# Antibody recognition of the nucleoid-associated protein JW886_01500

The target, nucleoid-associated protein JW886_01500 from Lactobacillales: MMNMQSMMKQAQKLQKQMQASQEEIANTTFVGKSAQDLVTAEFTGERKLTSLTIKSDIIDPEDPDTLQDLVADAVNDALTQIEKITEQKMGKFSKGLPF

The starting antibody Fv, numbered sequentially along each chain: VH: EVQLVQSGAEVKKPGASVKVSCKASGYDFILVSIYWVRQAPGQGLEWIGEIIPSVDKTNFNEKFKSRATLTVDTSTSTAYLELSSLRSEDTAVYYCARGPYSDYWGQGTLVTVSS VL: DIQMTQSPSSLSASVGDRVTITCKASQNIWDQLAWFQQKPGKAPKGLIRSASTLLSGVPSRFSGSGSGTDFTLTISSLQPEDFATYYCQQYYRRPPTFGQGTKVEIK

A model of the two together, with the target as the first chain:
């Protein structure tokens, strides 16, 4: 049976691990891409867009819908990657851990 | 604990090249970008560029783009800055820092360029 | 490039004082601003990300606020170890750029 002091130390260790994982994710750059890399979007793990790159070949004033779709694809690809890494690194903290 | 440990000080002549290493530990090296920043004596901070190890992508300050090379060795968790065609105004402390938030910094590498 | 301008360039303060440093961006950077501390001869140390998020291991007397173009770092009760130069950094657009620094001196 674990005493109160040991349980508090274990809880503090878990909190430190959670914060370190949050900071690592926040500081990660996620690169989302459309088909054929025509659009790429870079986000921090806090979902801040830091770069949007669009190849000139798809910039067509007569077809804005294609550009819009490719941008949405790149953006959502990056956001999906953030979601997956967050679950992978943070999911264990929400499920409880053995003592 | 996150640590960034850099190579030692360098003295170079104008026209030479320098290569500074930055060994990372305590986090998942491939996920987080490495910034390279320099500080000339008594001056502020100047971003040189970054490398994103997971996709091996580099971005540079245009001022340095023609002279700077950024690489990583993922097997040793080490990032490298190489700066060529050195001039006296390149004399500075060169830092590596973790990611766009610059939360952890290496100890710095003094590069002195003198004729 | 986005210019970052800090005010003041230096200040003198006593232990226990409340210190406020401002940082102004030349264009909207949303909340994509970090603060860090540098002591003479030492590497910088991160304090705050995303304008107001305190980094791990940073004392709670440090706080950040602001968005858009105007940002503030506050030290609620200055301690002897807080005498240093403080910098802001934007990471909204490449190249990331830094304020010129604010030197906080004793007295």
């Amino acid at each position: 049976m674990m005493n109160m002091q040991s349980m508090m130390k274990q809880a503090q260790k878990l909190q430190k691990q959670m914060q370190a994982s949050q900071e690592e994710i926040a500081n990660t750059t996620f690169v989302g891409k459309s088909a054929q890399d025509l659009v790429t979007a870079e986000f921090t793990g806090e979902r801040k867009l830091t770069s949007l790159t669009i190849k000139s070949d798809i910039i067509d004033p007569e077809d804005p819908d294609t550009l819009q779709d490719l941008v949405a694809d790149a953006v959502n690809d990056a956001l999906t990657q953030i979601e997956k890494i967050t679950e992978q690194k943070m999911g264990k903290f929400s499920k409880g851990l053995p003592f | 604990e996150v640590q960034l440990v850099q190579s030692g000080a360098e003295v170079k002549k104008p026209g030479a090249s320098v290569k500074v290493s930055c060994k990372a530990s305590g986090y998942d090296f491939i996920l987080v970008s490495i910034y390279w920043v320099r500080q000339a004596p008594g001056q502020g901070l100047e971003w040189i560029g970054e490398i994103i190890p997971s996709v091996d992508k580099t971005n540079f300050n245009e001022k340095f783009k023609s002279r700077a090379t950024l690489t990583v060795d993922t097997s040793t968790s080490t990032a490298y800055l190489e700066l060529s065609s050195l001039r006296s105004e390149d004399t500075a402390v060169y830092y590596c820092a973790r990611g766009p938030y610059s939360d952890y910094w290496g100890q710095g590498t003094l590069v002195t360029v003198s004729s | 490039d986005i210019q970052m301008t800090q005010s003041p360039s230096s200040l003198s303060a006593s232990v226990g004082d409340r210190v406020t440093i401002t940082c102004k961006a030349s264009q909207n950077i949303w909340d994509q601003l970090a603060w860090f501390q540098q002591k003479p001869g030492k590497a910088p140390k991160g304090l705050i990300r995303s304008a107001s998020t305190l980094l791990s291991g940073v004392p709670s007397r440090f706080s950040g606020s602001g968005s858009g173009t105007d940002f503030t770092l506050t030290i609620s009760s200055l301690q002897p170890e807080d005498f240093a130069t403080y910098y802001c950094q934007q990471y909204y657009r490449r190249p990331p750029t830094f304020g010129q620094g604010t030197k906080v001196e004793i007295k």

Every structure and outcome described here was predicted by computation, with no experimental measurement of binding.

## 1. VH D103T + VL R49P

VH Asp103, in CDR-H3, hydrogen-bonded to the target's Asn27 near Glu23, while framework residue VL Arg49 touched Ala26 and formed a salt bridge with Glu46. The mutant ranked lower than its parent, the starting design. Thr103 only grazed Asn27, Pro49 made no lasting contact, and neighboring CDR-H3 hydrogen bonds disappeared. Either mutation could have unsettled the loop's fit against the target helix.

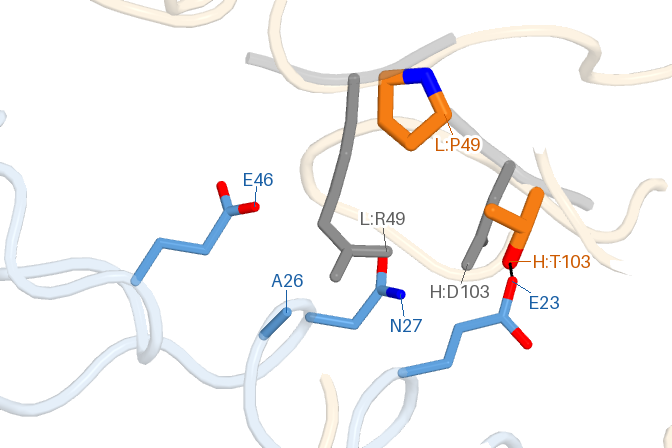
VL R49P and VH D103T near target Glu23, Ala26, Asn27 and Glu46, with old side chains gray, new ones orange and target residues blue. Only one of the repeated predictions is pictured each time, with dashes for its possible hydrogen bonds; the text goes by what most predictions agree on, which may be fewer bonds.

## 2. VL L55Y

VL Leu55, in CDR-L2, brushed the target's Gln19 and Glu23. Tyrosine ranked higher, and this mutant became the parent. The ring had no stable target contact, but VH Leu31, Val32 and Glu50 gained contacts with target Thr28, Glu24 and Thr29, respectively. The benefit may have been indirect, through a shift in how the Fv sat.

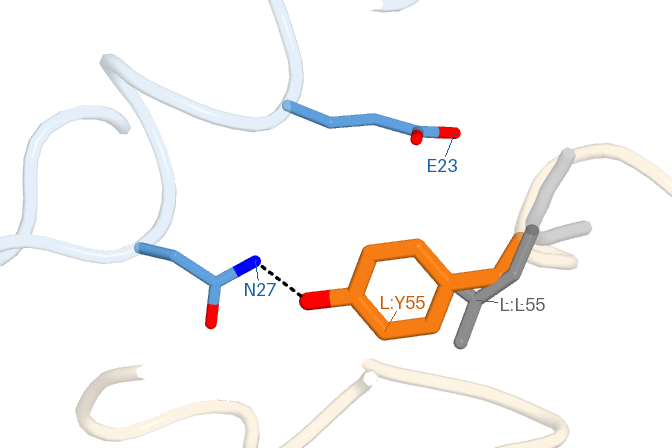
VL L55Y beside target Glu23 and Asn27.

## 3. VH Y101T + VL R49K

VH Tyr101, in CDR-H3, lay across the target's Ala26, Asn27, Thr44 and Glu46, hydrogen-bonding to the last three. VL Arg49 paired with Glu46. Together the mutations ranked lower. Lysine kept the salt bridge, but threonine reached only Asn27, and CDR-H1 lost packing against target Glu24. Which mutation mattered was unresolved.

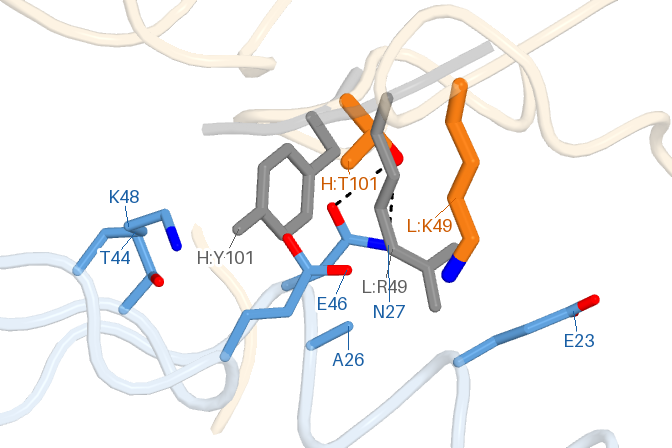
VH Y101T and VL R49K with target Glu23, Ala26, Asn27, Thr44, Glu46 and Lys48.

## 4. VH S102R

The backbone of VH Ser102 hydrogen-bonded to the target's Asn27. With arginine, the design ranked lower. That bond was lost, along with CDR-H1 contacts to target Glu24 and Thr28. A long, positively charged side chain was perhaps hard to accommodate in this part of CDR-H3.

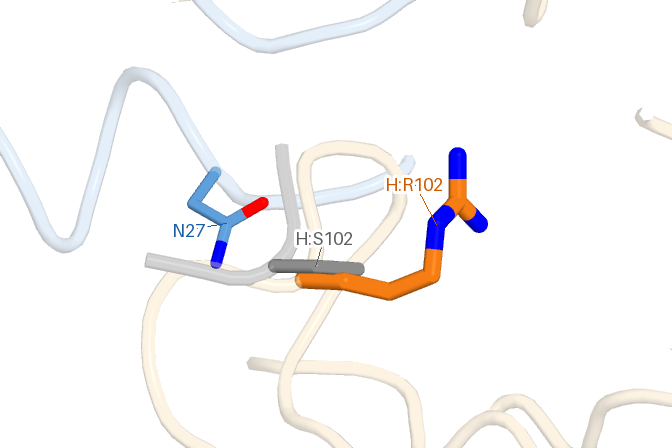
VH S102R beside target Asn27.

## 5. VL R49Y

VL Arg49 rested against the target's Glu46 in a salt bridge. The tyrosine mutant ranked level with the parent and was not retained. Its ring scarcely reached Glu46, suggesting that the ion pair was dispensable, as can happen when water competes for both charges.

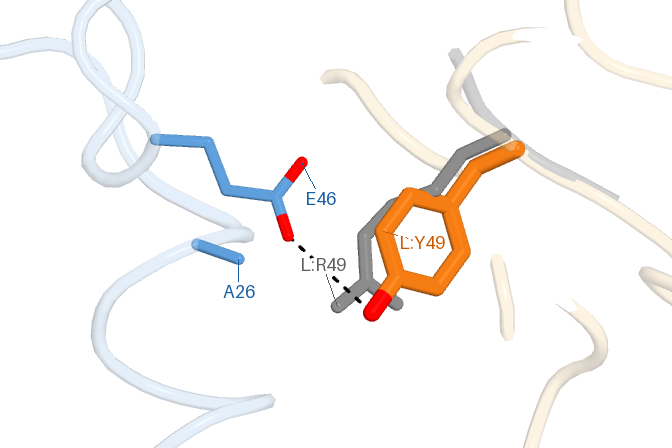
VL R49Y near target Ala26 and Glu46.

## 6. VH R98Q

VH Arg98, at the base of CDR-H3, had only glancing contact with the target's Glu23, Glu24 and Asn27. The mutant ranked lower, even though glutamine packed against Asn27 and hydrogen-bonded to it. Arginine's charge may have complemented the acidic helix or supported the loop; the direct contacts did not explain the result.

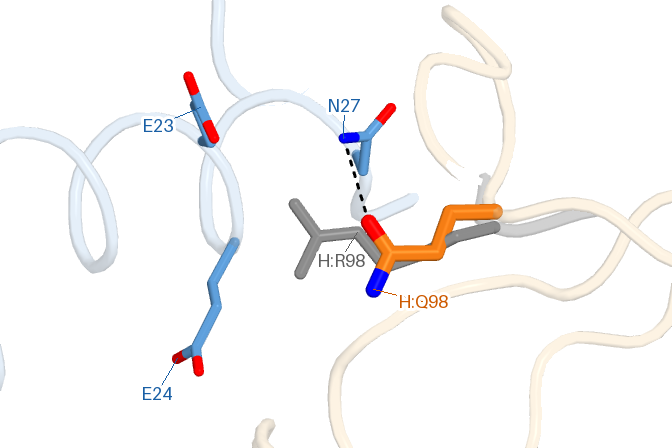
VH R98Q near target Glu23, Glu24 and Asn27.

## 7. VH L31Q + VH S102D + VL Y91W

VH Leu31, in CDR-H1, nestled among the target's Glu24, Ile25, Thr28, Ile85 and Lys89. VH Ser102 bonded to Asn27 through its backbone, and VL Tyr91, in CDR-L3, skimmed Thr50. The rank was essentially unchanged, so the parent stayed. Gln31 lost the target's Glu24 and Ile25, and Asp102 lost the hydrogen bond, while Trp91 reached Thr44 and Lys48. Gains and losses may have canceled.

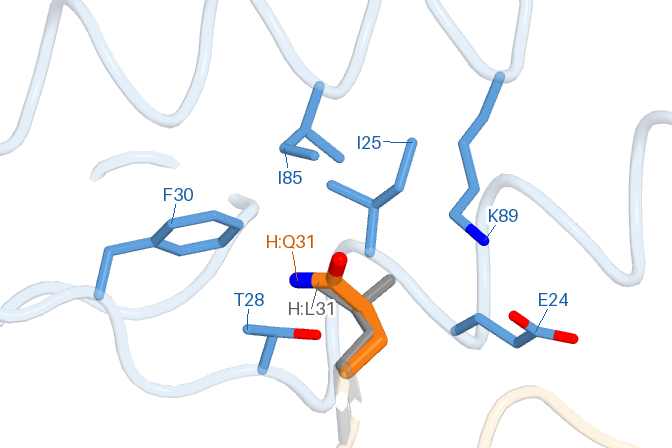
VH L31Q among target Glu24, Ile25, Thr28, Phe30, Ile85 and Lys89.

## 8. VH Y101S

VH Tyr101 spanned the target surface from Ala26 and Asn27 to Thr44 and Glu46. Serine ranked about the same and was not carried forward. It hydrogen-bonded to Asn27 through both backbone and side chain, while VL Arg49 came to touch Ala26. Despite its extensive contacts, the ring appeared to be optional.

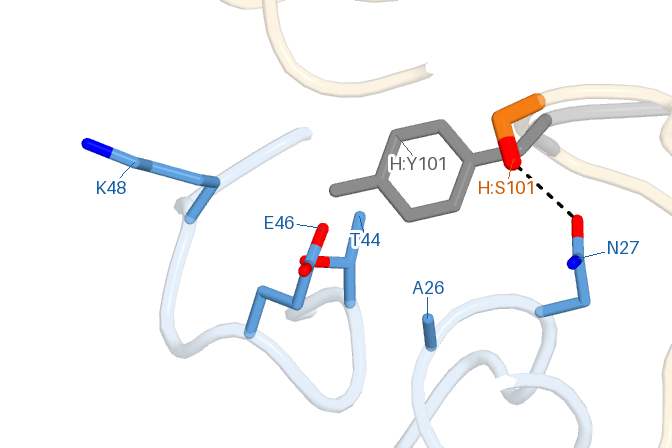
VH Y101S with target Ala26, Asn27, Thr44, Glu46 and Lys48.

## 9. VL R94S

VL Arg94, in CDR-L3, formed a salt bridge with the target's Glu42 and a hydrogen bond with Ser51. The mutant ranked alongside the parent, which was kept. Serine merely brushed Thr50, but new CDR-H1 hydrogen bonds to target Thr29 may have compensated.

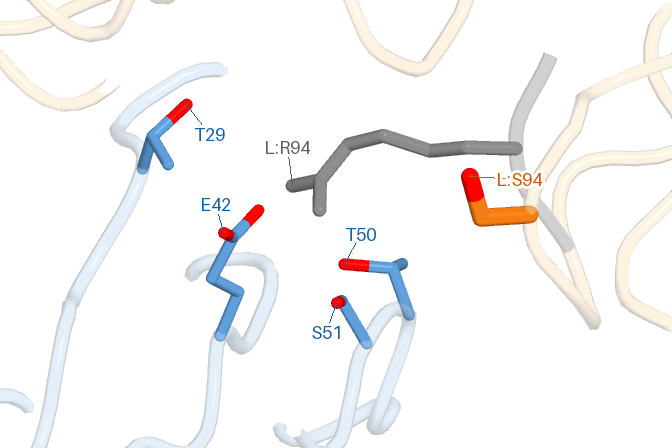
VL R94S near target Thr29, Glu42, Thr50 and Ser51.

## 10. VH P53I + VH P100I

VH Pro53, in CDR-H2, had no persistent target contact; VH Pro100, in CDR-H3, lay against the target's Asn27, Thr28 and Thr44. This pair ranked higher and was adopted. Ile53 remained out of contact, whereas Ile100 packed against Thr44 and Thr50 and made a backbone hydrogen bond to Asn27. Unlike proline, isoleucine has an amide hydrogen to donate, a plausible advantage, although neither mutation was tested alone.

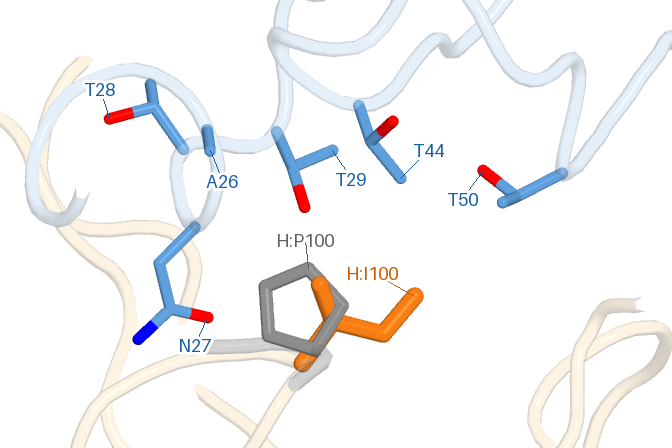
VH P100I with target Ala26, Asn27, Thr28, Thr29, Thr44 and Thr50.

## 11. VH I52Q + VL D31W + VL R94H

VH Ile52, in CDR-H2, touched the target's Val31. VL Asp31, in CDR-L1, and VL Arg94 formed salt bridges with Lys48 and Glu42, respectively. The combination ranked far lower. Gln52 hydrogen-bonded to Glu42, Trp31 leaned on Lys48, and His94 lost contact. Giving up hydrophobic packing and both ion pairs at once was probably too costly, particularly with VH Glu50 now near the like-charged Glu42.

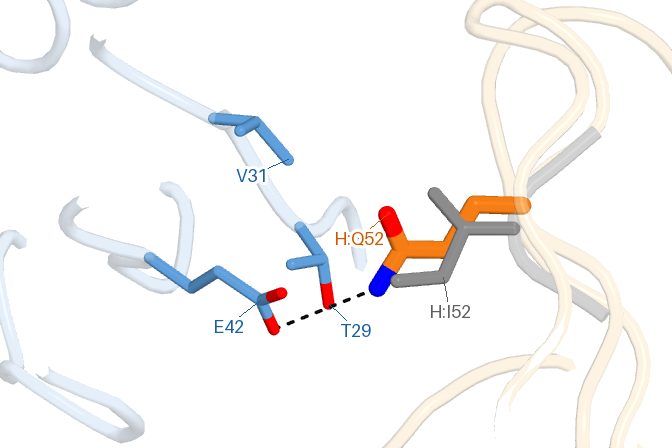
VH I52Q near target Thr29, Val31 and Glu42.

## 12. VH D28K + VH I52T

VH Asp28, in CDR-H1, paired with the target's Lys89 and bonded to Glu24 through its backbone, while VH Ile52 met Val31. The mutant ranked much lower than the parent. Lys28 kept only the backbone bond, Thr52 touched Thr29 instead of Val31, and VH Leu31 lost packing. Charge reversal beside Lys89 may have dislodged CDR-H1, but the smaller, polar Thr52 could also have contributed.

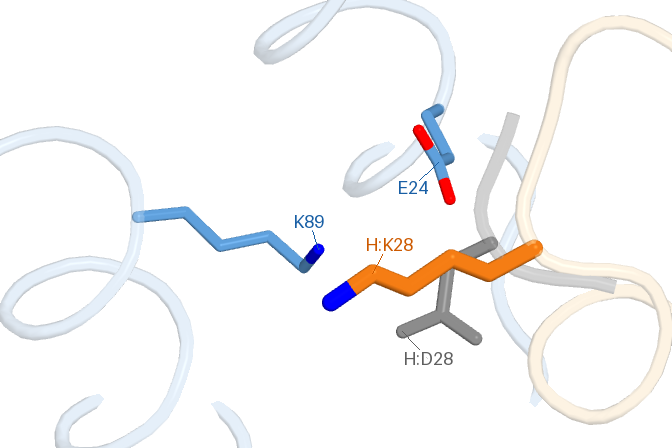
VH D28K beside target Glu24 and Lys89.

## 13. VL Q32M

VL Gln32, in CDR-L1, hydrogen-bonded to the backbone of the target's Leu49. Methionine ranked higher, giving a new parent. It exchanged that bond for packing against target Lys48, whose hydrocarbon stem probably suited a flexible, nonpolar partner. VH Leu31 also shifted its contacts toward target Ile25 and Phe30.

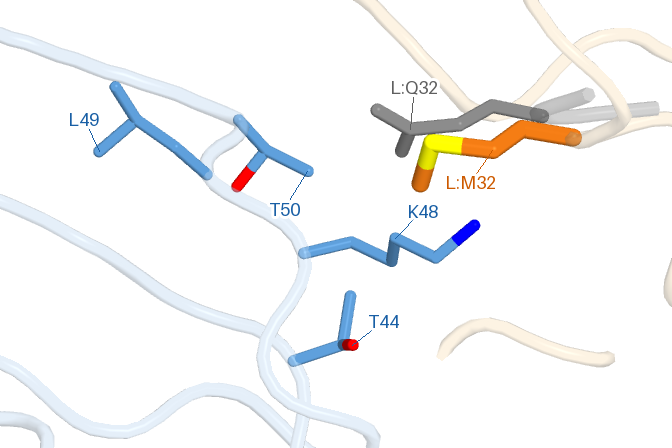
VL Q32M with target Thr44, Lys48, Leu49 and Thr50.

## 14. VH I30T + VH Y101A + VH S102M

VH Ile30, in CDR-H1, made no regular target contact. VH Tyr101 engaged the target's Ala26, Asn27 and Glu46, and VH Ser102 lightly touched Asn27. The mutant ranked higher, and all three mutations were kept. Thr30 stayed out of contact, while Ala101 and Met102 both made backbone hydrogen bonds to Asn27. The loop may have fitted better around that residue, though no single mutation could be credited.

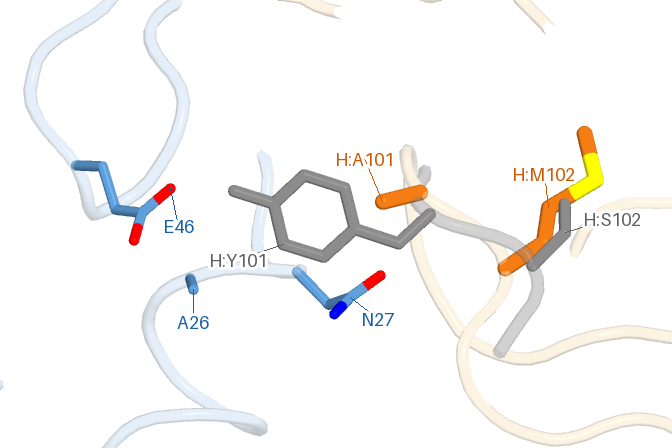
VH Y101A and VH S102M near target Ala26, Asn27 and Glu46.

## 15. VH S33R + VH D103G + VL Y55T

VH Ser33, in CDR-H1, grazed the target's Thr29. VH Asp103 and VL Tyr55 both hydrogen-bonded to Asn27, with the tyrosine now also resting against Glu23. This mutant ranked far lower and was discarded. Its placement on the target was too uncertain to assign contacts. Removing partners of Asn27 or crowding Thr29 with arginine could have been responsible.

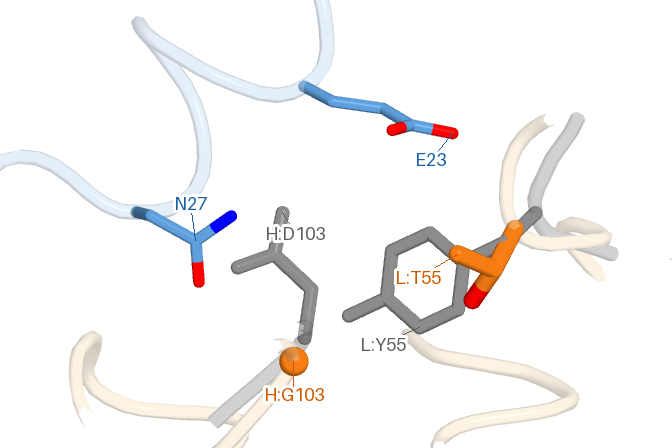
VH D103G and VL Y55T near target Glu23 and Asn27.

## What the target favors

Mutant 14 was the best design, ranking far higher than the start with a confidently predicted interface. It carried VH I30T + P53I + P100I + Y101A + S102M and VL Q32M + L55Y.

Its sequence: VH: EVQLVQSGAEVKKPGASVKVSCKASGYDFTLVSIYWVRQAPGQGLEWIGEIIISVDKTNFNEKFKSRATLTVDTSTSTAYLELSSLRSEDTAVYYCARGIAMDYWGQGTLVTVSS VL: DIQMTQSPSSLSASVGDRVTITCKASQNIWDMLAWFQQKPGKAPKGLIRSASTLYSGVPSRFSGSGSGTDFTLTISSLQPEDFATYYCQQYYRRPPTFGQGTKVEIK

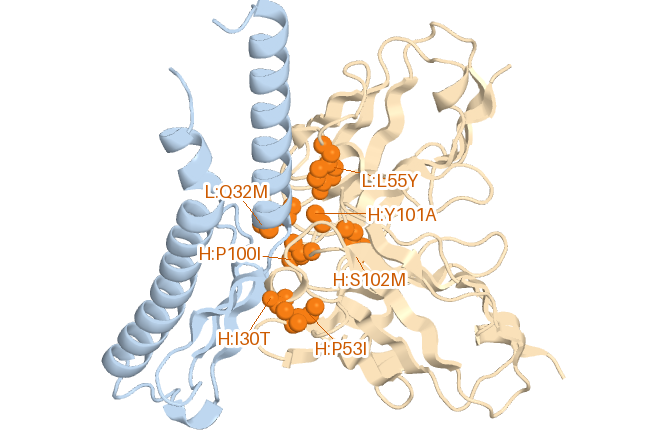
The final complex, with the target pale blue, the Fv pale orange and side chains that differ from the start as orange spheres.

The predictions favor a binder that surrounds the target's Asn27, using backbone hydrogen bonds from VH 100–102 and polar groups from VH Asp103 and VL Tyr55. Position VH 101 can be small. Nonpolar side chains appear to suit the neighboring surface: VH Ile100 against target Thr44 and Thr50, VH Leu31 against Ile85, VH Ile52 against Val31, and VL Met32 against Lys48.

They also favor keeping arginine at VH 98 and, less certainly, aspartates at VH 28 and VL 31, opposite target Lys89 and Lys48. The salt bridges from VL Arg49 and Arg94 were individually replaceable.

Arginine at VH 102 and glutamine at VH 98 are best avoided. Polar replacements at VH 52, charge reversal at VH 28, proline at VL 49 and removal of VH Asp103 are suspect too, although each ranked lower only in combination with other mutations.